# Fitting a nanobody to a loop-rich site on a scallop protein

A surface made mostly of loops poses an awkward chemical problem. It mixes exposed backbone, charged side chains and small greasy patches, and every polar group that a binder covers has to give up water in exchange for whatever the binder offers.

The target here is a Tox-ART-HYD1 domain-containing protein from the scallop Mizuhopecten yessoensis, possibly just one domain of it, and the binder is a nanobody. All structures and outcomes are computed, not measured: changes in binding reflect how a structure predictor rates each mutant's interface.

Target sequence: MAGEQTQTLYHHTTKEGANGILKSGHIKESTDMKIGAVYGPGVYMTSYGPEKSQEEIALNNYGNQKGIAIKILQAGKTDAIIAIDIPISQVDKVNSIRDIYIANGNVTLRDKKYSLYVRDVCGNAIIRLQCNSHLSSRSSNDVL

Starting nanobody: EVQLVESGGGLVQAGGSLRLSCVASGITISGRTMAWYRQPPGNERDWVATIYPNGTIYADSVKGRFTVSRDNAKNTLYLQMNSLEPEDTATYYCWDRRTNIWGQGTLVTVSS

This is the structural model for those sequences.
């Protein structure tokens, strides 16, 4: 079976949130329309990765308002990054000035290539984990 | 050109039922994430329900009373509204997430 075309998208979260995602093996969809899910339920991601500053990400992800971005940064909601190679067919690119992609339902890590980055005190994103799809029979953290 | 056209709004007594339709053109609704929103007079637009390929989710205020469905052959999204209350009075909008396109809306007025 030919593989689907994939793209790398990034889910920004707290360190605690990232740990929860790795433990459960999936990113749970956002369903609280009052907190962060302005375009409906789903897993919110962006093409903005570790090369972007935490402020750029907060502004992009939370409505491009400086006051809200400060609160988001203080809450640690840009301190961890899960990079995911996800089939283009599994996400909606929203027609918006913000860089927003939304996956329908939960996003399962097991069948996807993913990486974890954690921001240090200077804001630099440090890679902590790289995993290939478990369906390939390869162990996590191997480079092949 | 993508268009969403809502219809089926009108005046209905409290406790009554109404079915809204949203006919899509320029997109095929099968497998797309789409939603209903409503805007009460003089208020901001509120989320009502979202349908995605593997499920439907509802705002707490409409759970058990409203049902979203789609007819792929007619390229039409439906909102079945039962046990209507005066608080349901609003202009109802169909929305497509990928294109971020809204319909023109259809007015629902629920009288007591």
């Amino acid at each position: 079976m030919a593989g689907e075309q994939t793209q790398t998208l990034y889910h920004h979260t707290t360190k605690e949130g990232a740990n929860g995602i790795l433990k459960s093996g999936h990113i749970k969809e956002s369903t609280d329309m009052k907190i962060g899910a302005v375009y409906g339920p789903g897993v919110y991601m962006t093409s903005y990765g570790p090369e972007k500053s935490q402020e750029e990400i907060a502004l992009n992800n939370y409505g491009n308002q400086k006051g809200i971005a400060i609160k988001i940064l203080q809450a640690g909601k840009t301190d961890a990054i899960i990079a995911i190679d996800i089939p283009i067919s599994q996400v909606d690119k929203v027609n918006s000035i913000r860089d927003i992609y939304i996956a329908n339902g939960n996003v399962t890590l097991r069948d996807k290539k993913y990486s974890l980055y954690v921001r240090d005190v200077c804001g630099n994103a440090i890679i902590r984990l790289q995993c290939n799809s478990h369906l390939s029979s390869r162990s996590s953290n191997d480079v092949l | 050109e993508v268009q969403l056209v809502e219809s089926g709004g009108g005046l209905v007594q409290a406790g009554g039922s109404l079915r809204l339709s949203c006919v899509a053109s320029g997109i095929t609704i099968s497998g797309r994430t789409m939603a209903w929103y409503r805007q009460p007079p003089g208020n901001e637009r509120d989320w009502v329900a979202t349908i995605y390929p593997n499920g439907t989710i509802y705002a707490d205020s409409v759970k058990g009373r409203f049902t979203v469905s789609r007819d792929n052959a007619k390229n039409t999204l439906y909102l079945q509204m039962n046990s209507l209350e005066p608080e349901d009075t609003a202009t109802y909008y169909c929305w497509d997430r990928r294109t971020n396109i809204w319909g023109q809306g259809t007015l629902v007025t629920v009288s007591s």

Residues are numbered sequentially along each chain, not by an antibody scheme. Each mutant is built on the best design so far, the incumbent, and compared with it.

## The CDR1 edge

We begin with T to N at position 33 of the nanobody, where the threonine hydrogen-bonds to the target's N104. Predicted affinity is about the same, so the incumbent stays.

The asparagine keeps that bond and adds one to target D92. Elsewhere, however, binder Y52 loses its hydrogen bond to target E29, and binder N100 its bond to the backbone of target N95. The gains and losses may simply cancel.

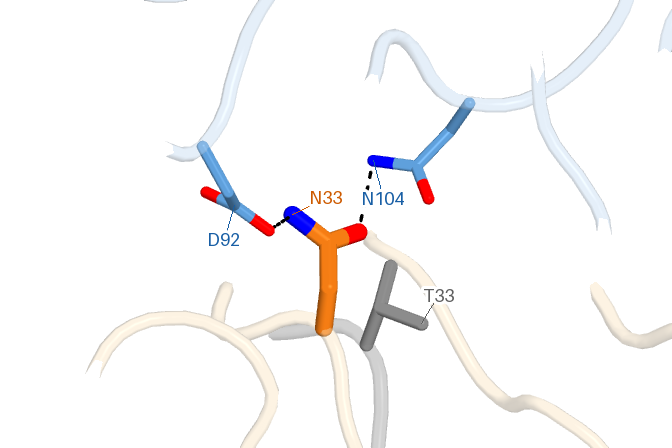
T to N at position 33 beside target D92 and N104, with the old side chain in gray, the new one in orange and target residues in blue. Throughout, dashed lines are the polar contacts of just the one model drawn; the discussion ignores those that don't recur across predictions.

## CDR3 and the surface around target D92

The next mutant combines I to L at position 57, R to K at position 97 and N to R at position 100. Binder I57 rests on target P41, and N100 bonds to the backbone of target N95. Binder R97 hydrogen-bonds to the target's N104 and to the backbone of its Y39 and P41, forms a salt bridge with its D92 and lies against its I102.

The modelled interaction gets weaker, and the nanobody has no reliable placement. Lysine keeps arginine's charge but lacks its broad fan of hydrogen-bond donors. That could matter, though any of these mutations might be responsible.

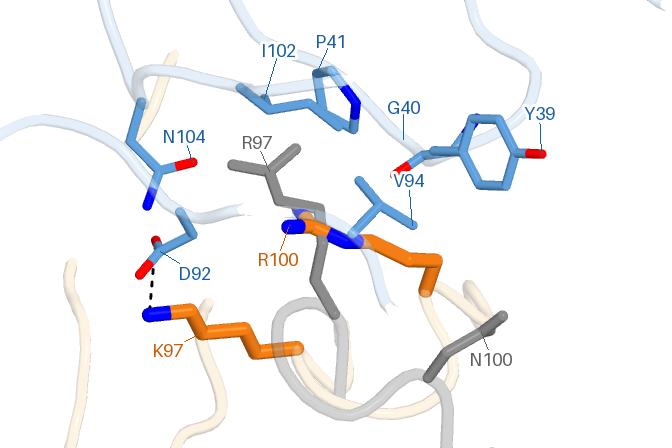
R to K at position 97 and N to R at position 100, with target residues including Y39, P41, D92 and V94.

R to P at position 97 alters only the arginine that links target D92 to the Y39 and P41 backbone. This mutant scores below the incumbent. Its position on the target is uncertain, so new contacts cannot be read. Proline has neither charge nor donors, and it may also bend CDR3 differently.

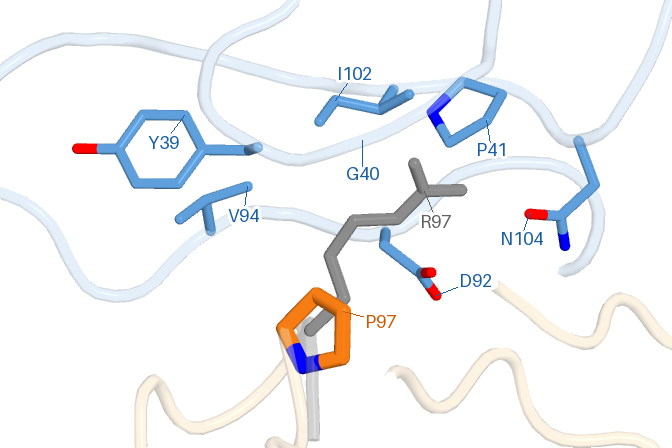
R to P at position 97, laid onto the incumbent's pose near target Y39, P41, D92 and N104.

R to G at position 97 removes the same side chain, with its salt bridge and hydrogen bonds, altogether. Predicted affinity is lower, again without a dependable binding geometry. Since flexible glycine and rigid proline both fall short, the missing arginine is a likelier explanation than loop stiffness.

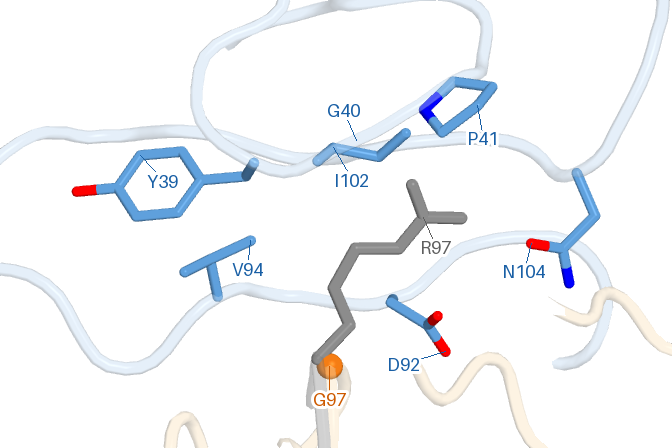
R to G at position 97, overlaid on the incumbent's pose among target Y39, P41, D92 and I102.

Another mutant carries R to Q at position 97, R to T at position 98 and N to F at position 100. Both old arginines form salt bridges with target D92, while binder R98 and N100 bond to the backbone of target N95.

The modelled interface deteriorates, and no trustworthy arrangement emerges. Glutamine is shorter than arginine and uncharged, and phenylalanine has no side-chain hydrogen bonds to offer, but the effects cannot be separated.

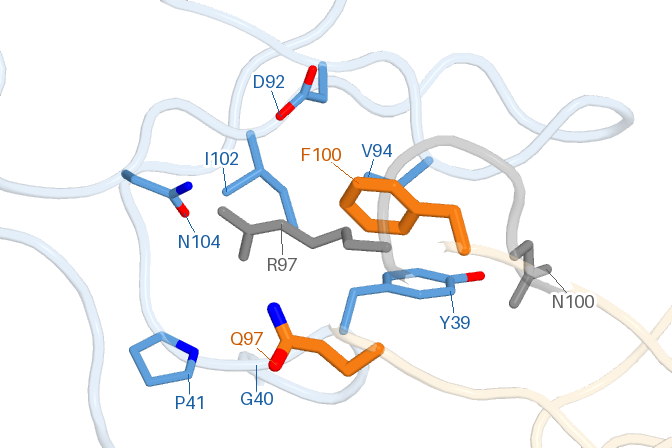
R to Q at position 97 and N to F at position 100, with target Y39, P41, D92, V94 and their neighbours.

## CDR2 over target P41

I to M at position 57 replaces the isoleucine on target P41 with a longer, more flexible side chain. The mutant scores level with the incumbent and is not kept.

Methionine touches target T31 as well as P41. Binder Y52 trades contact with target N104 for P41, and binder R98 loses its backbone bond to target N95. The spot seems to accept different hydrophobic shapes without rewarding extra reach.

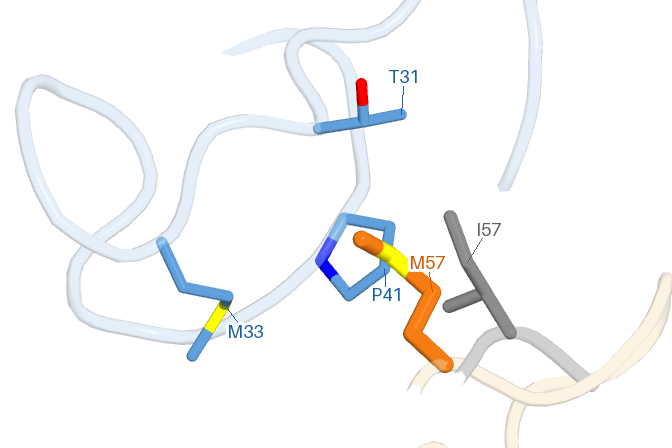
I to M at position 57, next to target T31, M33 and P41.

## Charge along the CDR3 contact

R to T at position 98 now appears alone. The old arginine pairs with target D92, and its backbone bonds to that of target N95. Predicted affinity is much higher, and this mutant becomes the incumbent.

Threonine keeps the backbone bond and gives up the salt bridge. Binder Y52 shifts its contact from target N104 to P41, and binder T33 loses its bond to N104. These contacts do not explain the gain. Perhaps D92 is already satisfied by binder R97, or a β-branched residue steadies the extended backbone. The same mutation was in an earlier, weaker combination, so a group's outcome can hide a useful member.

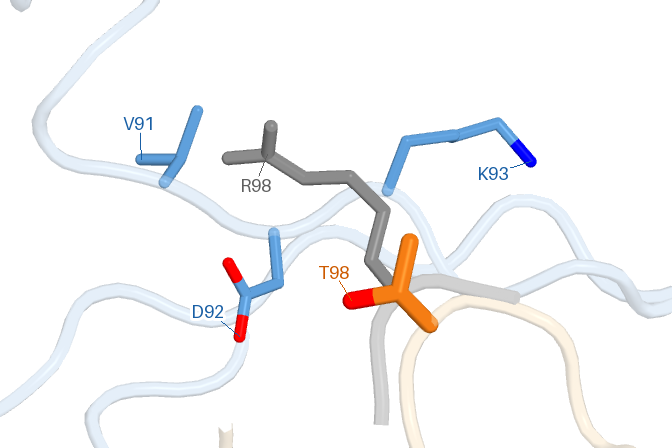
R to T at position 98, alongside target V91, D92 and K93.

Next comes R to D at position 97. In the new incumbent, this arginine retains its polar contacts and lies against target Y39, V94 and I102. The modelled interaction gets far weaker, with no credible docking. Aspartate is short, cannot donate to backbone carbonyls and would probably be repelled by target D92.

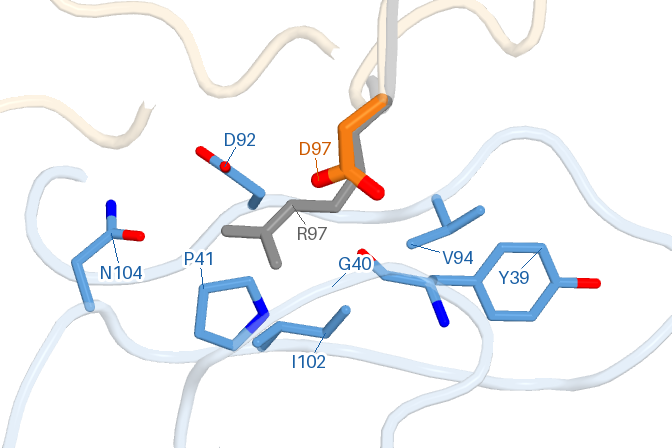
R to D at position 97, superimposed on the incumbent's pose near target Y39, P41, D92 and V94.

## CDR2 and the E29 side of the site

One mutant brings together Y to G at position 52, P to F at position 53 and R to E at position 97. Binder Y52 hydrogen-bonds to target E29 and touches P41, binder P53 rests on target N104, and R97 pairs with target D92.

It scores far below the incumbent, and the model cannot place it with confidence. An acid at 97 is a natural suspect given the aspartate result, although the CDR2 mutations could contribute too.

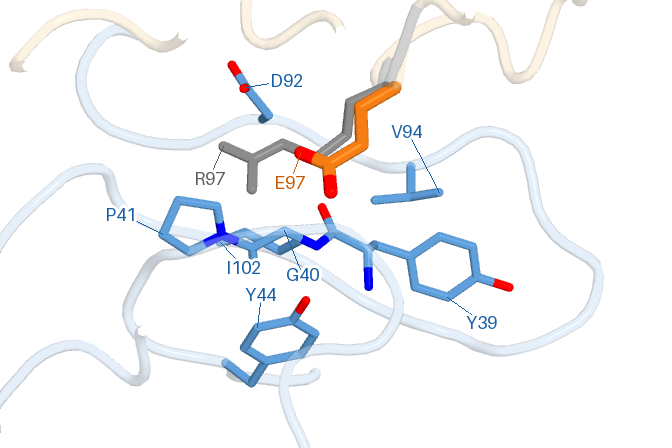
R to E at position 97, laid onto the incumbent's pose beside target Y39, P41, Y44 and D92.

Y to R at position 52 changes only the tyrosine that contacts target E29 and P41. The modelled interface improves greatly, making this the new incumbent.

The arginine forms a salt bridge with target E29 and lies against N104. Binder T33 gains hydrogen bonds to target D92 and N104, and binder W47 gains contact with target P41, while P53 leaves target N104 and R97 no longer packs against target Y39. Giving E29 a charged partner in place of a neutral hydroxyl is the likely benefit.

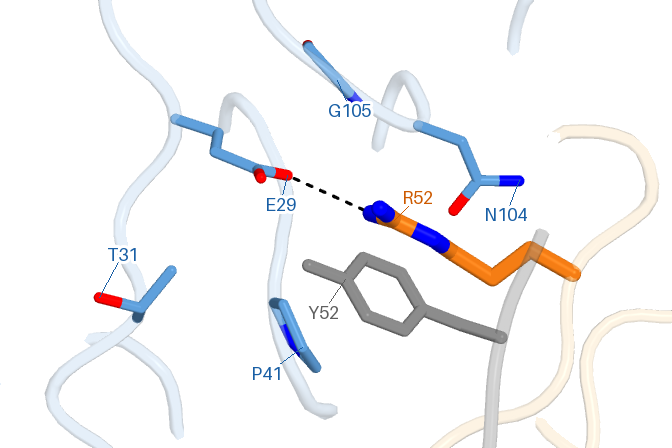
Y to R at position 52, with target E29, T31, P41, N104 and G105.

The following mutant has G to S at position 31, T to V at position 50 and I to V at position 57. Binder G31 has no consistent target contact, whereas T50 and I57 both touch target P41. Predicted affinity is higher, and all of these mutations are carried forward.

The serine makes no lasting contact either, and both valines sit on P41. In the framework, binder D46 now meets target M33, and W47 rests against target T31 and bonds to its backbone. Compact nonpolar groups around the proline may let the framework settle closer, but no single mutation can take the credit.

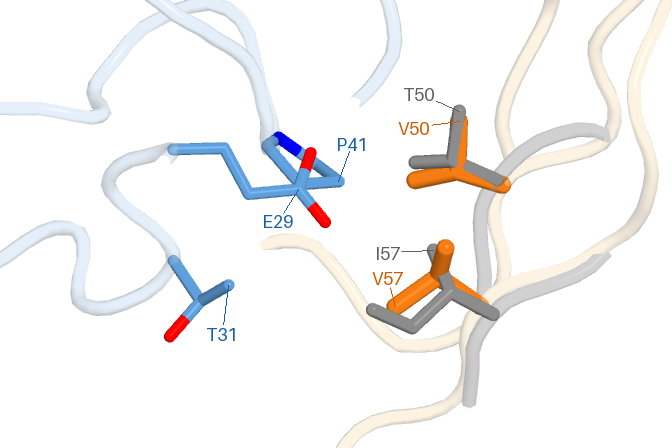
I to V at position 57 and T to V at position 50, near target E29, T31 and P41.

R to F at position 52 puts an aromatic ring where arginine pairs with target E29 and touches N104. The modelled interaction becomes much weaker.

Phenylalanine still touches N104, but the salt bridge is gone. So are the contacts of binder W47 with target G40, N54 with the target N104 backbone, and R97 with target V94. Together with the tyrosine result, this suggests that the position rewards positive charge more than bulk.

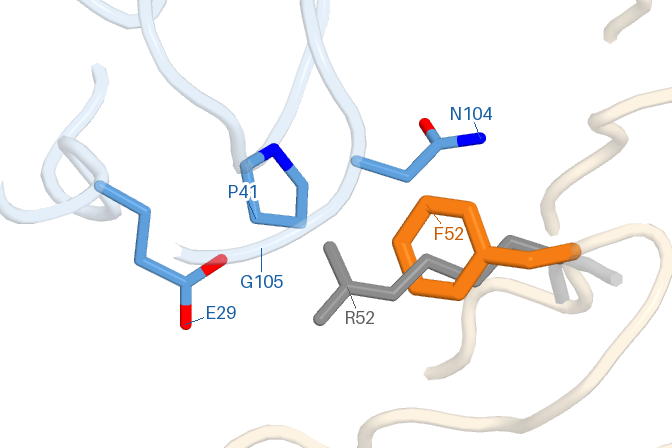
R to F at position 52, among target E29, P41, N104 and G105.

## The polar contacts of CDR3 and CDR1

N to D at position 100 changes an amide that touches target V94 and N95 and bonds to the N95 backbone. Predicted affinity is lower, so the asparagine stays.

Aspartate contacts target Y39 instead. Binder T99 also loses its bond to target N95, while W47 and R97 lose touch with target G40 and V94, respectively. Aspartate has nearly the same shape but no side-chain donor, which probably loosens this stretch of CDR3.

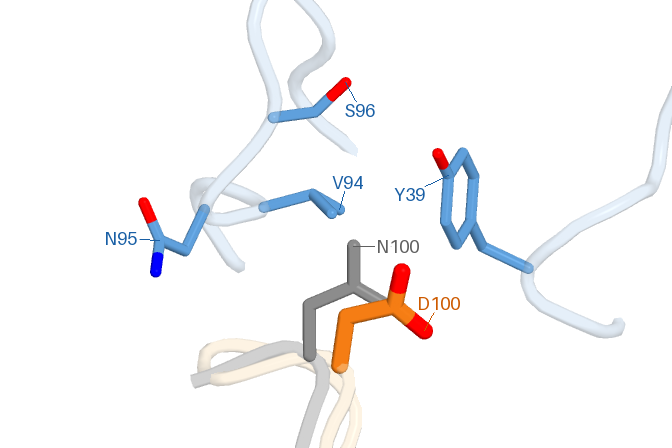
N to D at position 100, with target Y39, V94, N95 and S96.

T to Y at position 33 enlarges a residue that now hydrogen-bonds to target D92 and N104. The mutant scores far below the incumbent and has no well-defined position on the target. Asparagine was tolerated here in the starting design, so the ring is probably too large.

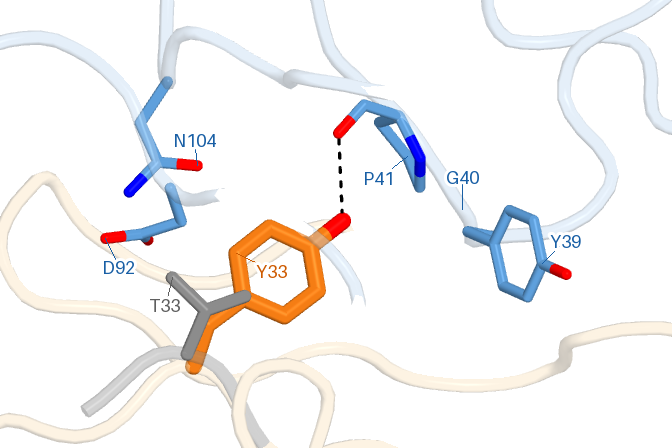
T to Y at position 33, near target Y39, G40, P41, D92 and N104.

R to N at position 97 places a small amide where arginine spans target D92, N104 and the Y39 and P41 backbone. The modelled interface deteriorates sharply, leaving the placement uncertain. Asparagine can donate hydrogen bonds, but it apparently lacks the reach and charge to join these partners.

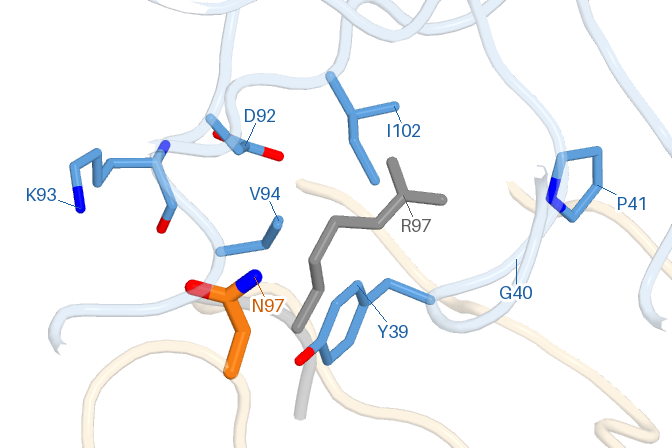
R to N at position 97, with target residues including Y39, P41, D92 and I102.

## What the site asks of a binder

The best design differs from the start by S31, V50, R52, V57 and T98. Its interface is confidently modelled, and its predicted affinity is much higher than the starting nanobody's.

Final nanobody: EVQLVESGGGLVQAGGSLRLSCVASGITISSRTMAWYRQPPGNERDWVAVIRPNGTVYADSVKGRFTVSRDNAKNTLYLQMNSLEPEDTATYYCWDRTTNIWGQGTLVTVSS

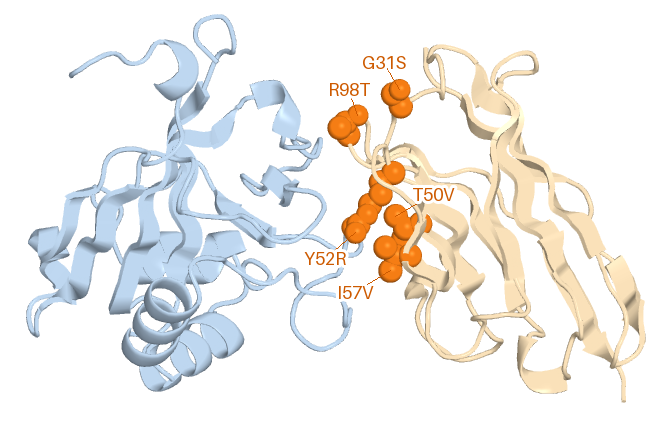
The final complex, with the target in pale blue, the nanobody in pale orange and the side chains that differ from the start as orange spheres.

The predictions favor arginines at binder positions 97 and 52. The first pairs with target D92 while bonding to N104 and the Y39–P41 backbone, and the second pairs with target E29. More positive charge is not automatically useful: threonine is preferred over arginine at 98, where the backbone runs alongside target N95.

Around these anchors, the models favor a small polar residue at 33 and asparagine at 100. Valines at 50 and 57 suit target P41, though they were tested only as part of a group. Binder Y37, W47 and W95 complete the contact with the target's T31–P41 loop and were never varied.

The predictions argue against replacing R97, placing an aromatic ring at 33 or 52, or putting an acid at 100.